The target was a glycosyltransferase family 4 protein.

Target sequence: MKINIVVGPFYPIPPVRGLAVEKRQYAMALEYAKAGHDVTVISRRFSDFPSRETKDGVKHIRVPSFDPPKPGLKYRLMDVLYSIRVGFHMPKADVTVTNSVSAPLILPLRKAGKIAVSVGRYPKGQMALYRRAARLHAASRYIADAVIEQSPGVASKVHVVNNAISHDFAQAIETERGPREREIAYLGRISREKGIDILLKAFVALAPRFPDWRLTLIGPWEIARGGDGDDYLAELKALTAGVEDRVRFAGPIYDGRDIISHLRKADIFVYPSIAEKGEAFGVAPVEAMACGCALILSALKCFEDFVQSEENGLVFDHRRDADTNLASALERLMQDAALRERLGLAAMETARRFTPARIAEAMLMDFQRLAGHGAT

Starting minibinder sequence: SNDPDSPGSRNYDEPSDDFFTKEDDDEEKHKKVEEGVNQVDALAAKYGLSNAARAAGGMLVIMRLYF

In silico complex, binder last:
């Protein structure tokens, strides 16, 4: 099958600048090529990257584009101009995958074939514009339901395909869970919507009764890297008064193998996000599942795609008495090593559904239905 | 080295949804988008417009409501 992947206008492939969408798109392109499909990634020109090349079984076509502007009118115009240029340079394909707003409207169907739009964020009412698309791939059931609610006319085109974890985390599932330290981990941005204050208050309340336990927070707090800055970090550190020696703000770790090393030592992972529209799936929780952590998650609906409370993790109600509810779930896990082991093993089994190979297989099966091809 | 720019590095930044602003996420804007698309479809049915003309109409809805 011939597959085009149209990457947005502002960031290169390979994704040397490190944005999540570009990394997911490229990881899927590699999986489709490994499966024997004819894959072309269309992306921006960048640095000394050649305008055309084949690398790791993937064809690259790089078109003139722009550096990312501030949000607003300029951003929108650049997306439109880029999509026009993509239309001129793109090869003919059976399916074209995109996540941009303008591409589904501009790309010539003669070349694009069946257009599949990736919906990785809570929709803002634009989904009605995608009537030319054959499919809308939502990152979770929660996002799919939001798309259908906002634009009922596209309901028959909405399919859920979850985000994949990276190859390194997929490999971690195949390693025995192993012995754990009495450590609670968090992985993500140090920002207000992630509910880190809830976690710290819960831990501090329990800390006198559980002197062997420590808490490590992995992620950036700098505004330039998506955190809420030094003032917020200072607020969080103030909450740790009296137990500062048991709470570590580790900063960002970018090497996936180093993250895995940390998560494989931690027995508990907590992701207390309160971002009702800001979370679309929850890759960090699934990464921790792959590493065998016993999970505690807030009750965000997007987490329901992979967590069933009491079976493969614990869910706390974050909307009422969040500190107390999280502390109760933490106390249960801190007191019960057999429960931590059972939940950690069940989490690892669940994470097998979200490997790059499994997600790519689901996407390819749907592409074959769209293109009218039989299974191969 | 802990290099945020390597292709294999863990990403902590989510892409900004810079095409749409917070002001765009309101019920009145959603209705205007749906109405505009319905008008394009009605014209296309009335005059037998091509898929290219439908795409142009969709771009006009974007231009009117977001530019």

All structures and outcomes described here were predicted by computation, and none was measured.

## Variant 1: S6Q

S6, in the binder's long N-terminal loop, only grazed target residues P15, V16 and K23. With glutamine in its place, the variant ranked about the same as the starting design, which was retained.

Q6 found no lasting partner, although neighbouring binder residue D5 gained a salt bridge to target R17. Position 6 probably lay too far toward the edge of the interface for a longer polar side chain to matter.

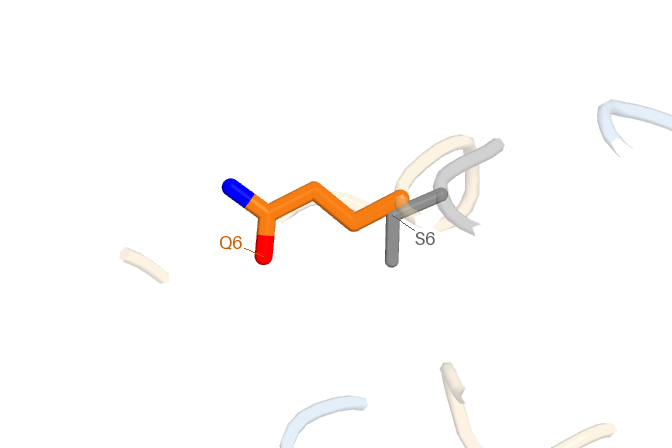
S6Q, with the old side chain in gray and the new one in orange; target residues, blue in the close-ups, are too distant to be drawn here. These views use one predicted model apiece and draw its polar contacts as dashes; the text goes by what most predictions agree on, which may be fewer bonds.

## Variant 2: G58Y

G58, in the binder's second helix, made only faint contact with target L105 and L129. Substituting tyrosine gave a variant that ranked better, and it became the best design so far.

Y58 lay against target L105, R131 and R132. The ring likely filled space that glycine had left empty, covering the leucine and the long arginine side chains. Replacing glycine may also have steadied the helix. These benefits apparently outweighed losses elsewhere, including the contacts of binder M59 with target V80 and binder V61 with target L129.

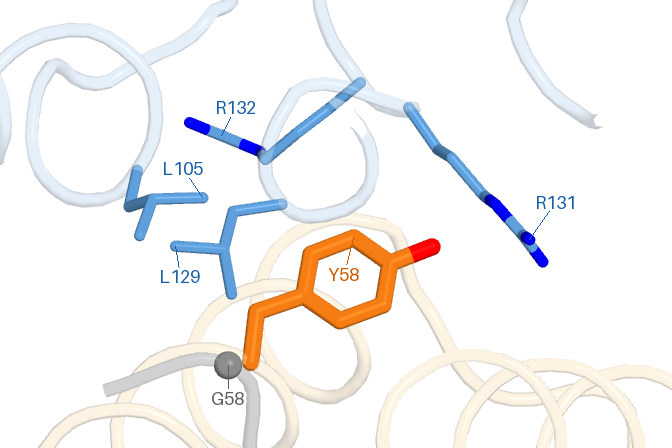
G58Y, shown with target L105, L129, R131 and R132.

## Variant 3: D13K+H30L

Binder loop residue D13 rested against target L19. H30, in the first helix, touched target K124 and G125 and hydrogen-bonded to the K124 backbone. The double substitution ranked far worse than the best design so far and was dropped.

K13 merely brushed target R189 and A224 to G226, while L30 kept contact with K124 but lost the hydrogen bond. A positive charge near target R189 and R225 may have been unfavorable, and a leucine side chain cannot replace histidine's polar interaction. Either substitution, or both, could have caused the fall.

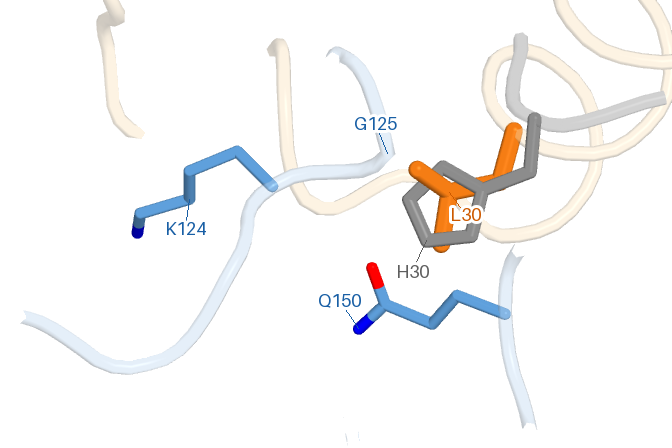
H30L, shown with target K124, G125 and Q150.

## Variant 4: D3P+E14I

Both positions lay in the binder's N-terminal loop, where D3 skimmed target Y254 and E14 leaned on target R189. The ranking hardly moved, and neither substitution was kept.

P3 had no stable contact, and I14 sat against target R225. Binder S6 and P7 gained backbone hydrogen bonds to target K23, while the side chain of binder S9 lost its own. The loop seemed to have exchanged one set of contacts for another of similar value.

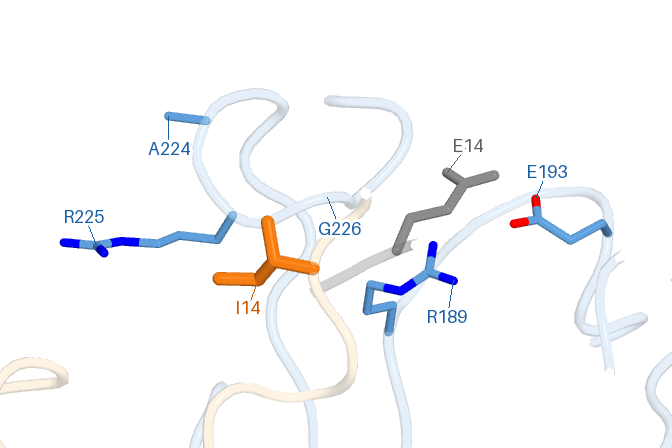
E14I, shown with target R189, E193, A224, R225 and G226.

## Variant 5: R10Y

Binder loop residue R10 lay along target L187, Y254 and I259, paired its backbone with that of Y254, and formed a salt bridge with target E287. The tyrosine variant ranked level with the best design so far, so arginine stayed.

Y10 preserved the packing and the backbone pairing, reached target F169, and replaced the salt bridge with a hydrogen bond to E287. This suggested that a large side chain with a polar tip could serve here without a positive charge.

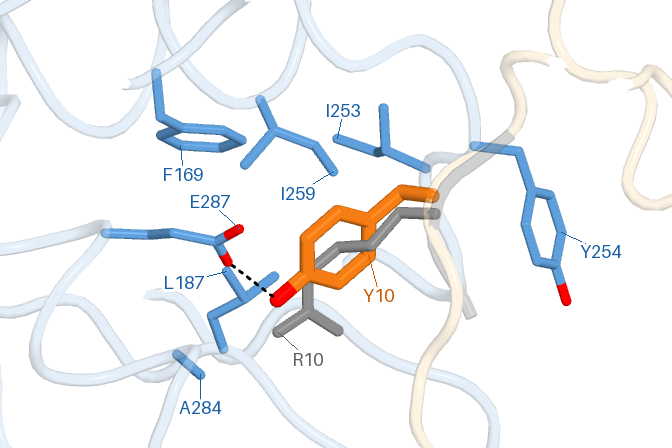
R10Y, shown with target residues including F169, L187, Y254, I259 and E287.

## Variant 6: S9G

In the same loop, S9 touched target Y254 and hydrogen-bonded to target K23 through both backbone and side chain. Glycine left the ranking essentially unchanged and was not carried forward.

G9 retained only the backbone bond to K23, and binder V61 regained contact with target L129. The serine side chain therefore appeared to contribute little.

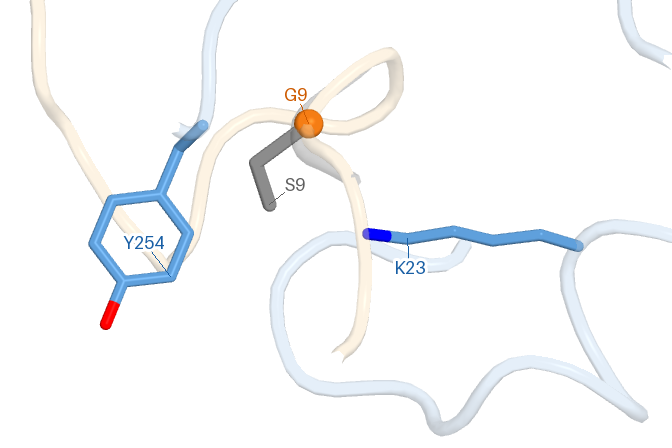
S9G, shown with target K23 and Y254.

## Variant 7: D41V

D41, in the binder's first helix, formed a salt bridge with target R131. With valine there, the design ranked far worse, and aspartate was retained.

The prediction gave no reliable placement for this variant, so no new contacts could be assigned. The likeliest cause was the loss of a charged partner for R131, although valine's branched side chain may also have suited the helix poorly.

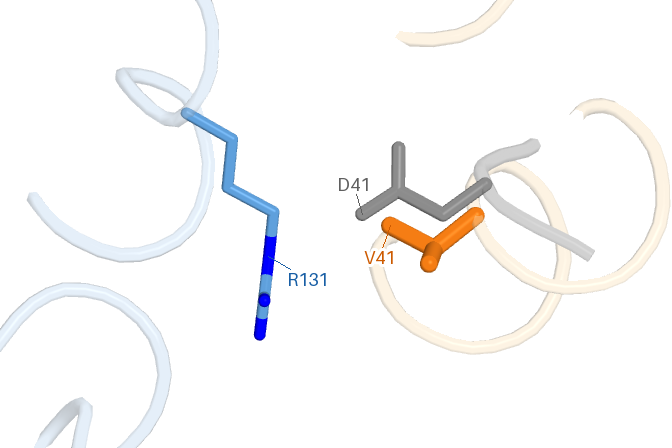
D41V, shown with target R131.

## Variant 8: V37A+N51E

V37, in the binder's first helix, contacted target L129 and R131, and N51, in the second, contacted target L109. Together the substitutions ranked better, and both joined G58Y in the best design so far.

A37 touched only R131, and E51 remained against L109. Elsewhere, binder D25 gained a salt bridge to target K124, and binder E34 reached target S151. Alanine favors helices and may have let this one settle more closely, while glutamate may have complemented the positive surface around target R132. Neither substitution was tried alone, so the credit could not be divided.

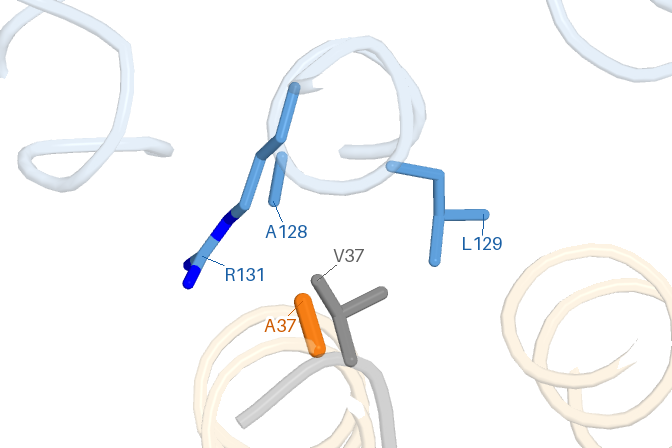
V37A, shown with target A128, L129 and R131.

## Variant 9: I62L

I62, in the binder's second helix, sat on the hydrophobic target residues L105 and L129. Leucine ranked better and was carried forward.

L62 held those contacts and extended to target V101, while binder M59 picked up target I106. Because leucine and isoleucine are the same size, the gain probably came from shape, with leucine's more distant branch fitting the patch more fully. Its stronger preference for helices may also have helped.

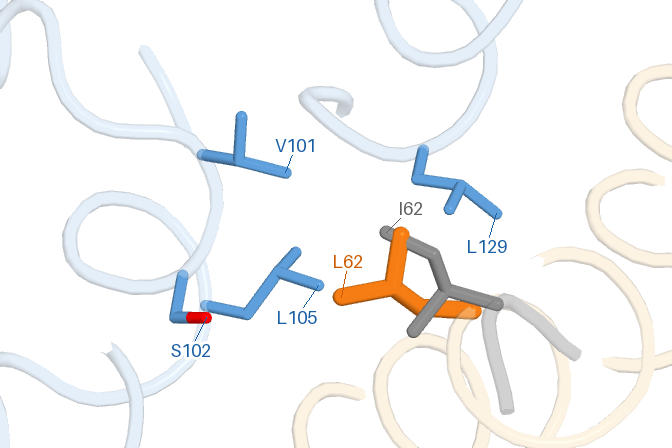
I62L, shown with target V101, S102, L105 and L129.

## Variant 10: S1D+E34N

The binder's first residue, S1, made a backbone hydrogen bond to target D255. E34, in the first helix, touched target A128, S151 and P152, formed a salt bridge with R131, and hydrogen-bonded to the G153 backbone. This pair of substitutions ranked about even with the best design so far and was set aside.

D1 kept only a glancing contact with D255, and N34 traded the glutamate's interactions for a hydrogen bond to the backbone of target Q150. The contacts did not explain why so much could be lost at so little cost.

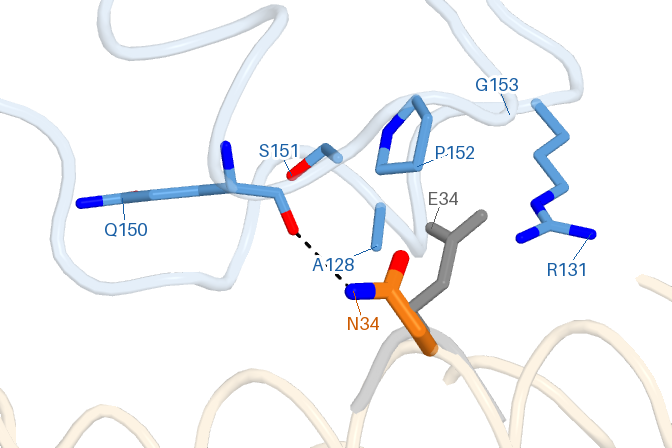
E34N, shown with target A128, R131 and Q150 to G153.

## Variant 11: D18P+L65Y

Binder loop residue D18 lay against target P71 and Y75, whereas L65, in the second helix, had no consistent contact with the target. The variant ranked better and became the best design so far, with both substitutions kept.

P18 touched the same residues as aspartate had, and Y65 still lacked a steady partner. The loop's other contacts shifted, however: binder N11 gained a hydrogen bond to target K23, D13 a salt bridge to target R189, and E14 a backbone hydrogen bond to target R121, while some packing was lost. Proline may have stiffened the loop in a useful shape, but an indirect contribution from Y65 could not be excluded.

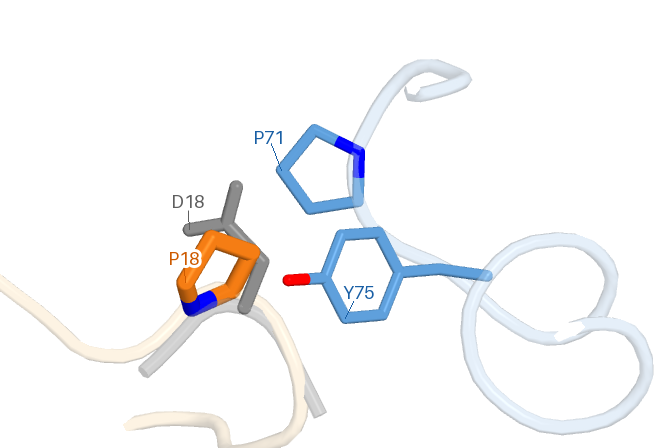
D18P, shown with target P71 and Y75.

## Variant 12: Y12L+F19V

In the binder's loop, Y12 nestled among target L187, G188, G219, P220, P252 and Y254 and hydrogen-bonded to the I253 backbone. F19 contacted target Y75, R76, D79 and V101, with a backbone hydrogen bond to R76. Replacing both rings produced a design that ranked worse, and it was discarded.

L12 reached only L187, and V19 lost both the D79 contact and the hydrogen bond. The smaller side chains probably left these sites underfilled, though the cost of each was not separated.

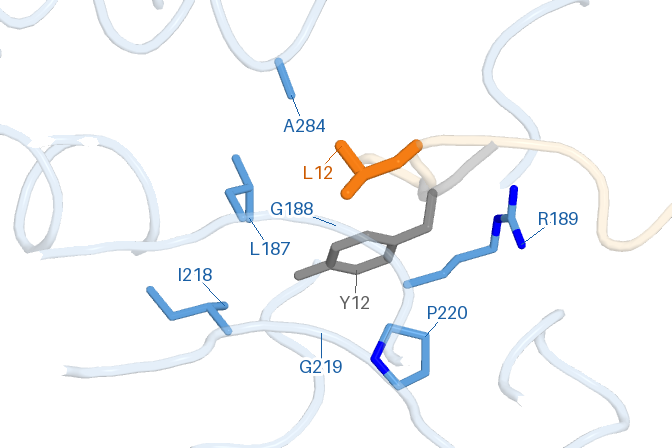
Y12L, shown with target residues including L187, G188, G219 and P220.

## Variant 13: A37M+A55L

A37, in the binder's first helix, touched target R131, and A55, in the second, touched target R132. The variant ranked far worse than the best design so far, so both alanines stayed.

M37 added contacts with target A128 and L129, and L55 remained against R132. However, binder D24 and D25 no longer packed against target K124, and binder H30 lost target Q150. Extra bulk at one or both positions may have displaced the helices, outweighing the local gains.

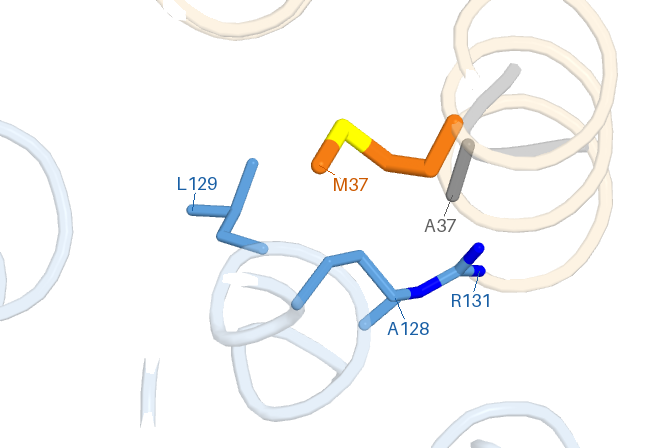
A37M, shown with target A128, L129 and R131.

## The resulting design

The overall best was variant 11, which carried D18P+V37A+N51E+G58Y+I62L+L65Y. It ranked far better than the starting design, and its interface was predicted with confidence.

Final sequence: SNDPDSPGSRNYDEPSDPFFTKEDDDEEKHKKVEEGANQVDALAAKYGLSEAARAAGYMLVLMRYYF

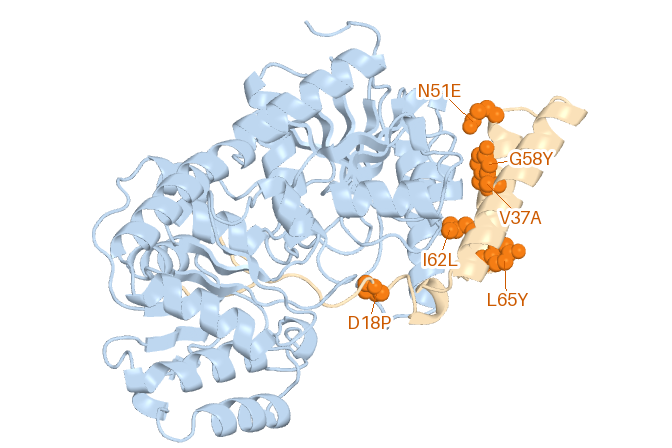
The whole final complex, with the target in pale blue, the binder in pale orange, and side chains that differ from the start as orange spheres.

On the binder's helices, the predictions favored tyrosine at 58 and leucine at 62 over the target's V101, L105 and L129 patch, with aspartate at 41 to pair with target R131. Each of these preferences rested on a single substitution. Paired substitutions pointed less directly to alanine at 37 and 55, glutamate at 51, and a hydrogen-bonding histidine at 30.

In the binder's loop, the predictions favored aromatic rings at 12 and 19, aspartate at 13 near target R189, and proline at 18 (tested only with tyrosine at 65 in the second helix), all on the evidence of pairs. Binder positions 1, 3, 6, 9, 10, 14 and 34 tolerated the substitutions tried. For predicted binding, the changes to avoid were replacing the acid at 41 with a hydrophobic residue, combining a positive charge at 13 with a nonpolar residue at 30, shrinking the rings at 12 and 19 together, and enlarging both 37 and 55.